# Nanobody mutations against a bacterial alanine racemase N-terminal domain-containing protein

The starting design is a 114-residue nanobody that lies across a largely helical face of its target, a bacterial alanine racemase N-terminal domain-containing protein. All structures and binding outcomes here come from prediction, not from measurement. Residues are numbered sequentially along each chain rather than by an antibody scheme.

Target sequence: MLLEINAGREATKTGFSPEGAADAVTALEAMPNLSVRGLMVIPPPGPDAEASRPYFRALRELARSLASPRLTRVRMEELSMGMSGDFEVAVEEGATLVRIGTAIFGERHG

Starting nanobody: QVQLVESGGGLVQAGGSLRLSCAASGSISSFLYTGWYRQAPGKQRELVAAIVFNDYIVYADSVKGRFTLSRDNAKNTVYLQMNSLKPEDTAVYYCNVDDYYDYWGQGTQVTVSS

In silico complex, binder last:
């Protein structure tokens, strides 16, 4: 599964805060039958694809900070970010899964 | 038009401290993502520390407990306090601010002698 990070300063949506994601990684590592593969973000709407870049970069760096070789059920291998309007920026920032129409594209491990 | 001005680099003995500053000149609507990166000769640029998702701070494992990132929003300035410096911290340090446009400073040299 992927942990969704709440991207907005206008926190009207569900998803984890970065602190909540850190706590969840610790808790979920101990749970049987669960595997966390990475993080997901849906940036708030912006005027163009570049408006999404800081959220994608932030997700990558958060995932790196949560990664540990000691974790066995939690692996930060996947960054699910980018849709048809901003997927090229997402790929530049390290997206491994993108959502374009009815398709999902994996970019590594795939 | 935003320009980032980095300062505070220099030569320091191992075990010493430096404080880097990154001040934005011009208009910035917000600091959505801000971080410090470094690049040593012959190596790829790597993250040192960043503020992500408005207020959460992440650090590279190699600097945790030694470096502290902070921000002064009133001055549009980001600071990197570097304590217990080691020769492997020697690099050019770059400030990055991504606020609709991707801004990078020109870099400041930090040299840590043994």
């Amino acid at each position: 599964m992927l942990l969704e990070i709440n991207a907005g300063r206008e926190a009207t949506k569900t998803g984890f805060s970065p602190e909540g994601a850190a706590d969840a990684v610790t808790a979920l590592e101990a749970m049987p039958n669960l595997s966390v593969r990475g993080l997901m973000v849906i940036p708030p709407p912006g005027p163009d694809a570049e408006a999404s870049r800081p959220y994608f970069r932030a997700l990558r760096e958060l995932a790196r900070s949560l990664a540990s070789p000691r974790l066995t059920r939690v692996r930060m291998e996947e960054l699910s970010m980018g849709m048809s309007g901003d997927f090229e920026v997402a790929v530049e920032e390290g997206a491994t899964l993108v959502r374009i129409g009815t398709a999902i594209f994996g970019e590594r491990h795939g | 038009q935003v320009q980032l001005v980095e300062s505070g680099g220099g030569l320091v003995q191992a075990g010493g401290s430096l404080r880097l500053s990154c001040a934005a000149s011009g208009s910035i609507s917000s600091f959505l993502y801000t971080g410090w990166y470094r690049q040593a000769p012959g190596k790829q640029r790597e993250l040192v520390a960043a503020i992500v998702f408005n207020d959460y701070i992440v650090y590279a494992d190699s600097v945790k407990g030694r470096f502290t990132l902070s921000r002064d929003n009133a001055k549009n300035t980001v600071y990197l306090q570097m304590n217990s410096l080691k020769p492997e911290d020697t690099a050019v340090y770059y400030c990055n601010v991504d606020d609709y446009y991707d801004y990078w400073g020109q870099g400041t040299q930090v040299t840590v002698s043994s």

The binder's CDR2 loop sets Phe53 in a hydrophobic pocket formed by target Ile5, Ala7, Pro18, Ala58, Leu59 and Leu62, with binder Tyr56 alongside. In CDR1, Leu32 and Tyr33 meet the target helix around Pro54. In CDR3, Asp98 and Asp102 form salt bridges with target Arg57, while Tyr100 reaches target Pro47, Asp48 and Ala51. Each trial mutates the best design so far and is compared with it.

## The helix face at target Pro54 and Arg57

Trial 1 changes serine 30 to methionine and tyrosine 33 to lysine. The variant is predicted to be a far worse binder than the starting design, and it finds no reliable placement on the target. Binder Ser30 has no stable contact, whereas Tyr33 lies against target Pro54, Arg57, Ala58 and Glu61. Replacing that ring with a positive charge near Arg57 is a plausible cause, although the two mutations are not separated.

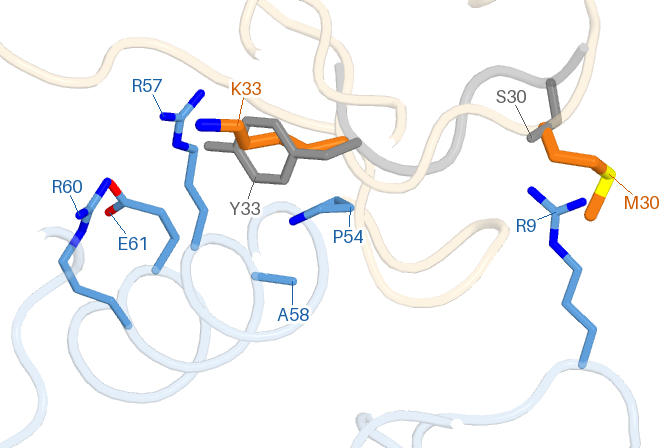
Tyrosine 33 to lysine and serine 30 to methionine are overlaid on the earlier pose near target Pro54, Arg57, Ala58 and Glu61, with old side chains gray, new ones orange and target residues blue. Dashes in these pictures mark polar contacts in a single prediction; the discussion ignores those that don't recur across predictions.

Trial 2 changes aspartate 98 to phenylalanine, and predicted affinity stays about the same. The ring keeps the contacts with target Arg53 and Pro54 but gives up the salt bridge to Arg57, and binder Tyr100 leaves target Ala51. This salt bridge appears dispensable, and Asp98 stays for now.

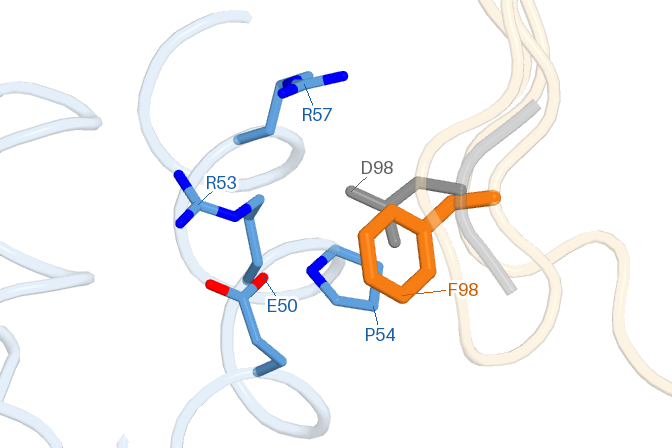
Aspartate 98 to phenylalanine is shown beside target Arg53, Pro54 and Arg57.

## CDR2 and the outer edges of the site

Trial 3 changes asparagine 54 to serine, and the computed verdict is essentially unchanged binding. Neither side chain makes lasting contact with the target, which probably explains the tolerance. The starting design is kept.

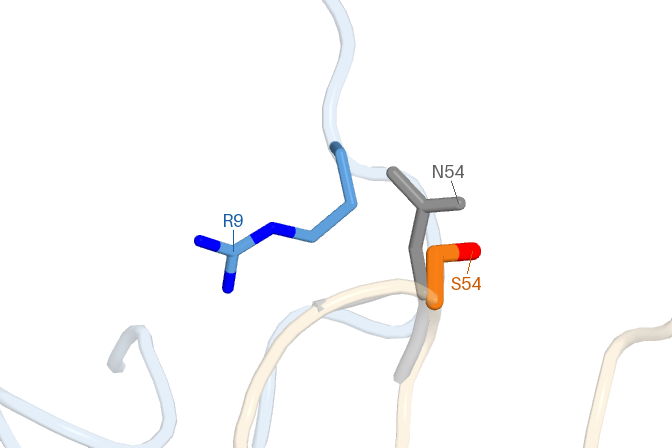
Asparagine 54 to serine is shown with target Arg9.

Trial 4 changes valine 58 to asparagine and tyrosine 100 to serine. Prediction places the pair below the best design so far. The nanobody takes a different pose, with its Asn58 against target Pro54 and Arg57, whereas Val58 meets Leu62 and Ser65. Binder Ser100 retains none of the tyrosine's contacts, including the hydrogen bond to target Asp48. Both mutations remove nonpolar surface, so either could be responsible.

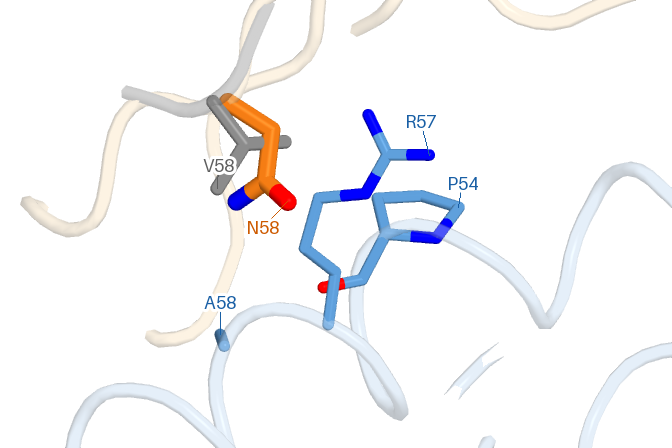
Valine 58 to asparagine is shown near target Pro54, Arg57 and Ala58, with the earlier binder overlaid on the new pose.

Trial 5 changes aspartate 55 to glycine and tyrosine 101 to arginine. The predicted binding outlook is strongly negative, with no dependable model of the complex. The old contacts do not explain this: binder Asp55 sits near the like charge of target Glu19, and Tyr101 has no stable partner.

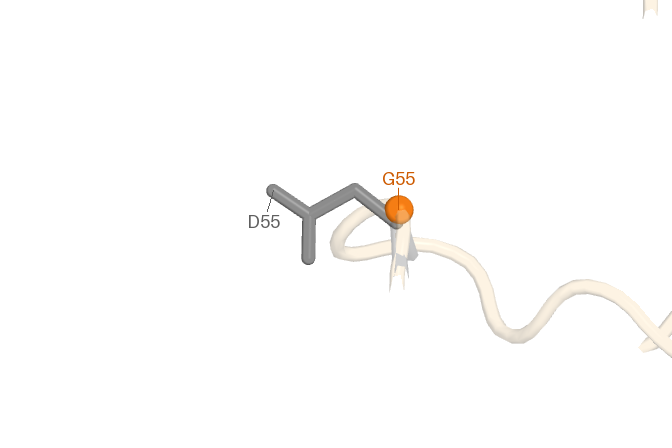
Aspartate 55 to glycine is overlaid on the earlier pose, with no target residue close enough to draw.

Trial 6 changes tyrosine 56 to glycine. When this is modeled, the complex is greatly destabilized and its arrangement becomes uncertain. Binder Tyr56 covers target Pro18, Glu19 and Leu62, which glycine has no side chain to do. This single mutation suggests that the patch needs a bulky partner.

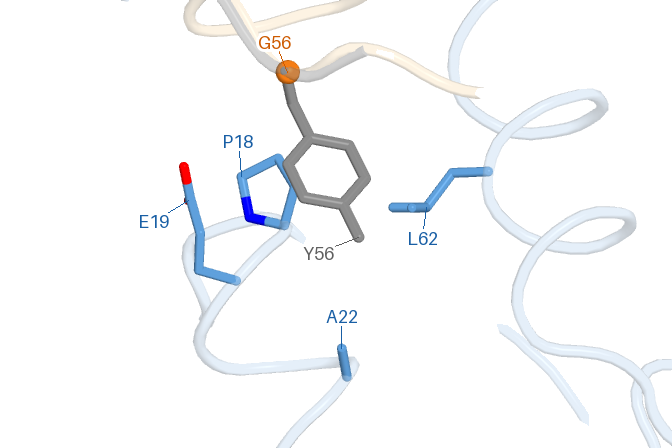
Tyrosine 56 to glycine is overlaid on the earlier pose beside target Pro18, Glu19, Ala22 and Leu62.

## Around target Tyr55 and Ala58

Trial 7 changes leucine 32 to valine, giving a variant predicted to bind better than the best design so far. Valine keeps the contact with target Pro54 and adds Tyr55. Binder Tyr37 moves its hydrogen bond from target Glu61 to Arg57, while binder Tyr33 and Asp98 leave target Pro54 and Arg53, respectively. The shorter side chain may let the loop settle more snugly against the helix. Val32 is carried forward.

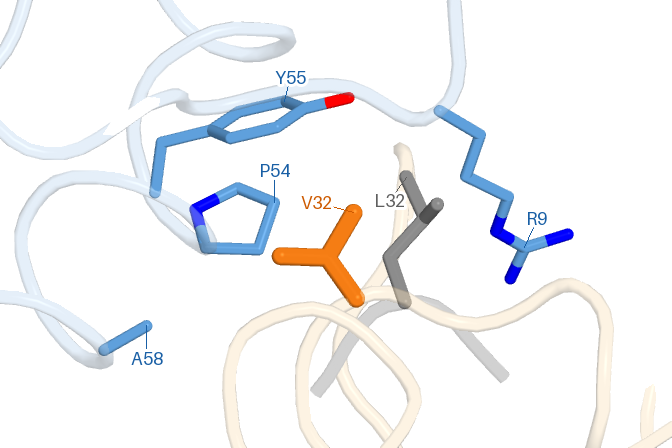
Leucine 32 to valine is shown with target Pro54, Tyr55 and Ala58.

Trial 8 changes valine 52 to tyrosine, and predicted affinity drops sharply. No credible docking emerges. Binder Val52 rests against target Ala58, where there is probably too little room for an aromatic ring.

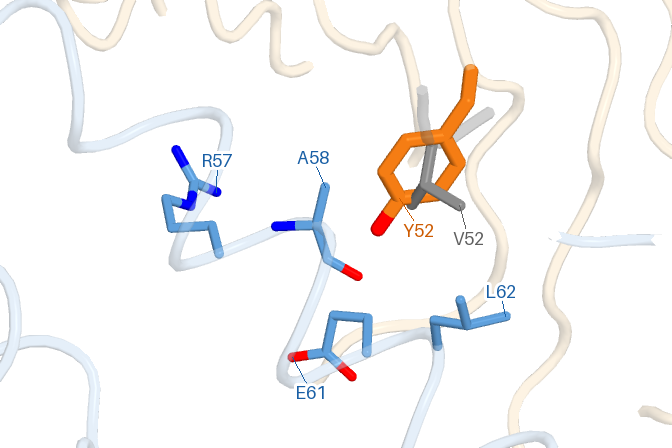
Valine 52 to tyrosine is overlaid on the earlier pose near target Arg57, Ala58, Glu61 and Leu62.

Trial 9 changes serine 29 to glutamate and phenylalanine 53 to tyrosine, and the computed verdict is reduced binding. Binder Glu29 only grazes target Arg9, from a position previously out of contact. Tyr53 stays in the pocket and hydrogen-bonds to the backbone of target Tyr55 and Leu59, but loses Leu62. Those bonds may not repay the cost of burying a hydroxyl, though the glutamate could also contribute.

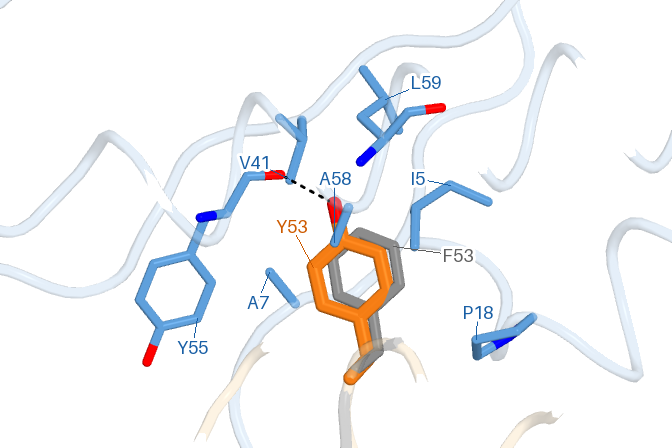
Phenylalanine 53 to tyrosine is shown among target Ile5, Ala7, Pro18, Tyr55, Ala58 and Leu59.

## The aromatic contacts of the three loops

Trial 10 changes tyrosine 33 to phenylalanine and aspartate 98 to alanine. Prediction ranks the pair above the best design so far. Binder Phe33 keeps target Arg57 and Ala58 but leaves Glu61, and Ala98 keeps Pro54 without the salt bridge to Arg57. Elsewhere, binder Val58 reaches target Glu61, Tyr100 trades target Asp48 for Gly46, and Tyr101 takes over the hydrogen bond to Asp48. Shedding polar groups may allow a better fit, but neither mutation can be credited alone. Both are carried forward.

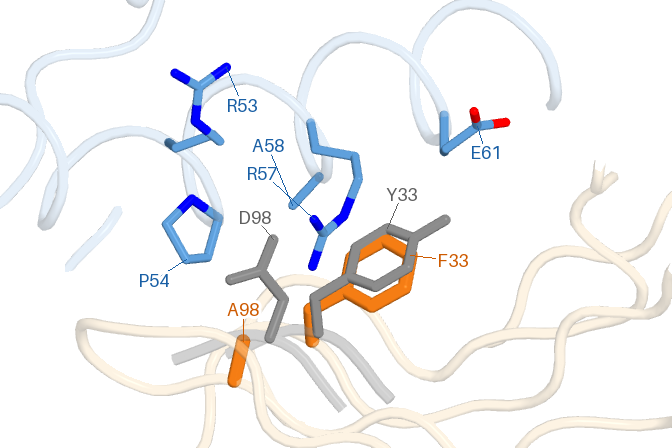
Tyrosine 33 to phenylalanine and aspartate 98 to alanine are shown with target Pro54, Arg57, Ala58 and Glu61.

Trial 11 changes phenylalanine 33 to glycine and tyrosine 101 to phenylalanine, and the predicted outlook for binding is negative. The pose shifts, and binder Gly33 only brushes target Tyr55 in place of the ring's contacts with Arg57 and Ala58. Phe101 lacks the hydroxyl that bonds to target Asp48, and it loses contact with both Asp48 and Glu50. Either loss could unsettle the interface.

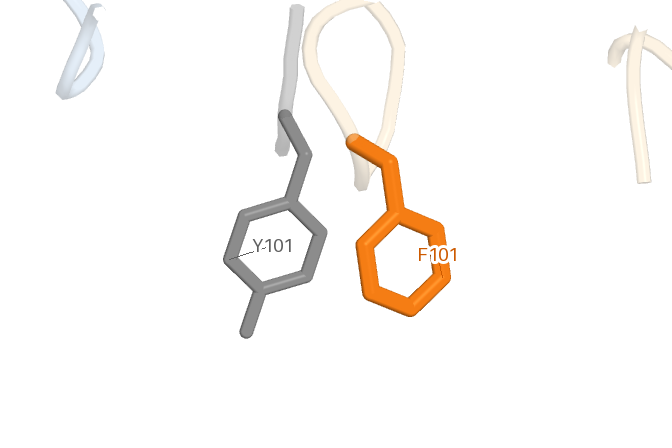
Tyrosine 101 to phenylalanine is shown with the earlier binder overlaid on the new pose and no target residue near enough to draw.

Trial 12 changes phenylalanine 53 to asparagine and tyrosine 100 to tryptophan. In the model, the complex is destabilized. Binder Asn53 hydrogen-bonds to the backbone of target Asn6 but keeps only Pro18 of the pocket residues. Trp100 holds the tyrosine's contacts and adds target Tyr55. Binder Asp55 gains a backbone bond to target Glu19 as Tyr56 leaves that residue. The underfilled pocket is the likelier cause, though it is not tested alone.

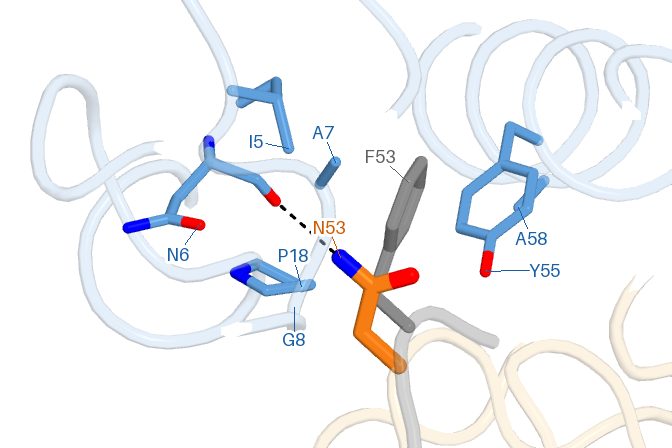
Phenylalanine 53 to asparagine is shown with target Ile5, Asn6, Ala7, Pro18 and Ala58.

## The Glu19 patch and the neighboring helix

Trial 13 changes aspartate 55 to serine and tyrosine 56 to tryptophan. This variant is expected to be a better binder than the best design so far. Binder Ser55 replaces the like-charge encounter with target Glu19 by a hydrogen bond. Trp56 keeps target Pro18, Glu19 and Leu62, extends to Ala22 and Leu66, and hydrogen-bonds to Ser65. Relieved repulsion and wider nonpolar cover could each help, and both mutations are carried forward.

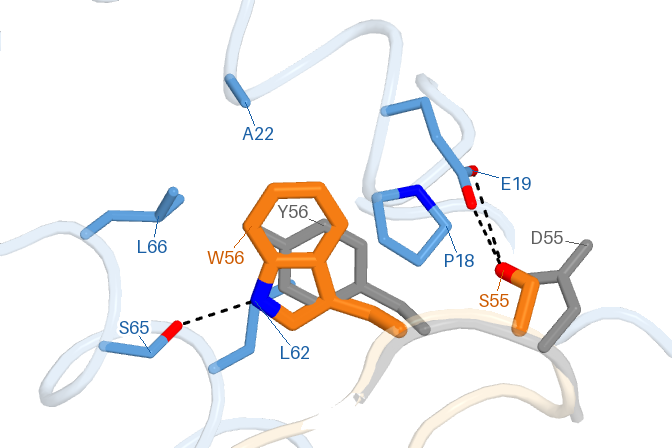
Tyrosine 56 to tryptophan and aspartate 55 to serine are shown with target Pro18, Glu19, Ala22, Leu62, Ser65 and Leu66.

Trial 14 changes valine 32 to isoleucine and serine 55 to proline, and predicted affinity goes down. Binder Ile32 meets target Pro54 and Tyr55 just as valine does. Pro55 touches target Glu19 but cannot donate a hydrogen bond. The lost bond, a constrained loop or extra bulk at position 32 could each account for the decline.

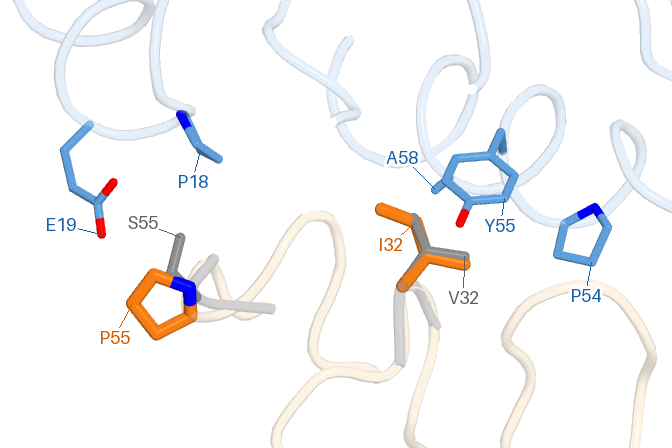
Valine 32 to isoleucine and serine 55 to proline are shown with target Glu19, Pro54 and Tyr55.

Trial 15 changes phenylalanine 33 to arginine and asparagine 96 to methionine. The computed verdict is greatly reduced binding. Binder Arg33 keeps the ring's contacts, adds target Pro54 and forms a salt bridge with Glu61, but it brings a positive charge close to Arg57. Met96 loses the asparagine's faint contact with Arg57, while binder Val52 gains target Glu61. Repulsion would fit both this result and that of lysine at position 33, although each comes with a second mutation.

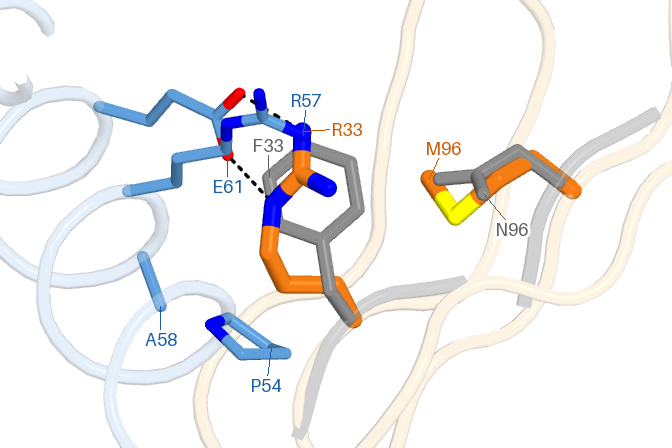
Phenylalanine 33 to arginine and asparagine 96 to methionine are shown with target Pro54, Arg57, Ala58 and Glu61.

Trial 16 changes tryptophan 56 to asparagine, which prediction places below the best design so far. Binder Asn56 bonds to the backbone of target Pro18 and touches Leu62, but gives up Glu19, Ala22, Ser65 and Leu66. Binder Ser55 still touches target Glu19 without its hydrogen bond, and Val52 gains target Leu62. As with glycine, a smaller side chain seems to leave too much of the patch uncovered.

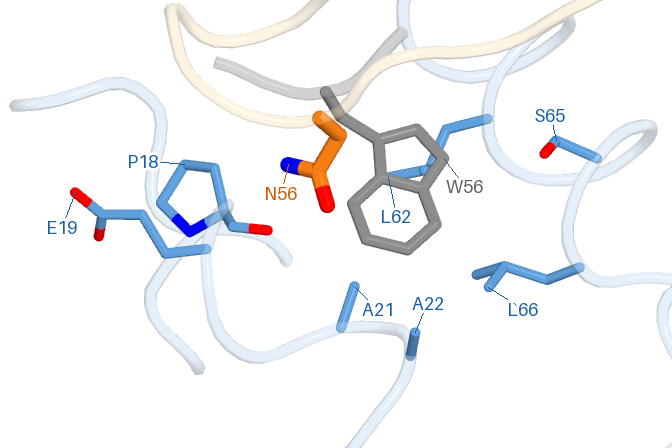
Tryptophan 56 to asparagine is shown with target Pro18, Glu19, Ala22, Leu62, Ser65 and Leu66.

## The whole interface

The best design overall comes from trial 13 and carries the mutations to Val32, Phe33, Ser55, Trp56 and Ala98. It is predicted to bind far better than the starting design, and its interface is modeled with confidence.

Final nanobody: QVQLVESGGGLVQAGGSLRLSCAASGSISSFVFTGWYRQAPGKQRELVAAIVFNSWIVYADSVKGRFTLSRDNAKNTVYLQMNSLKPEDTAVYYCNVADYYDYWGQGTQVTVSS

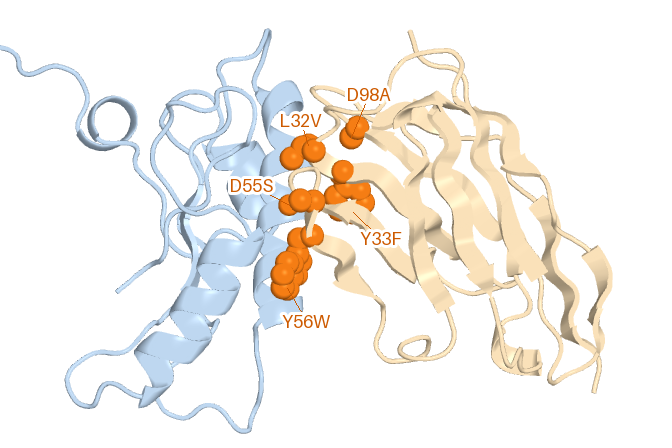
The final complex is shown with the target pale blue, the binder pale orange and the side chains that differ from the start as orange spheres.

The predictions favor an aromatic core in CDR2, with phenylalanine at binder position 53 filling the hydrophobic pocket and a large ring, here tryptophan, at 56 spanning target Pro18 to Leu66. Beside them, position 55 suits a small, uncharged hydrogen-bond donor for target Glu19. Along the helix from target Pro54 to Ala58, they favor compact valines at binder positions 32 and 52 and an uncharged ring at 33, while position 98 needs no charge. In the final model, CDR3 adds Tyr100 against target Pro45 to Pro47, a hydrogen bond from Tyr101 to target Asp48, and salt bridges from Asp99 and Asp102 to target Arg9 and Arg57, respectively.

Single mutations argue against a bulky ring at binder position 52 and a small side chain at 56. Less directly, paired mutations argue against a positive charge at 33, polar groups at 53, and removing the rings at 33 or 100. New hydrogen bonds do not appear to make up for lost hydrophobic contact on this target.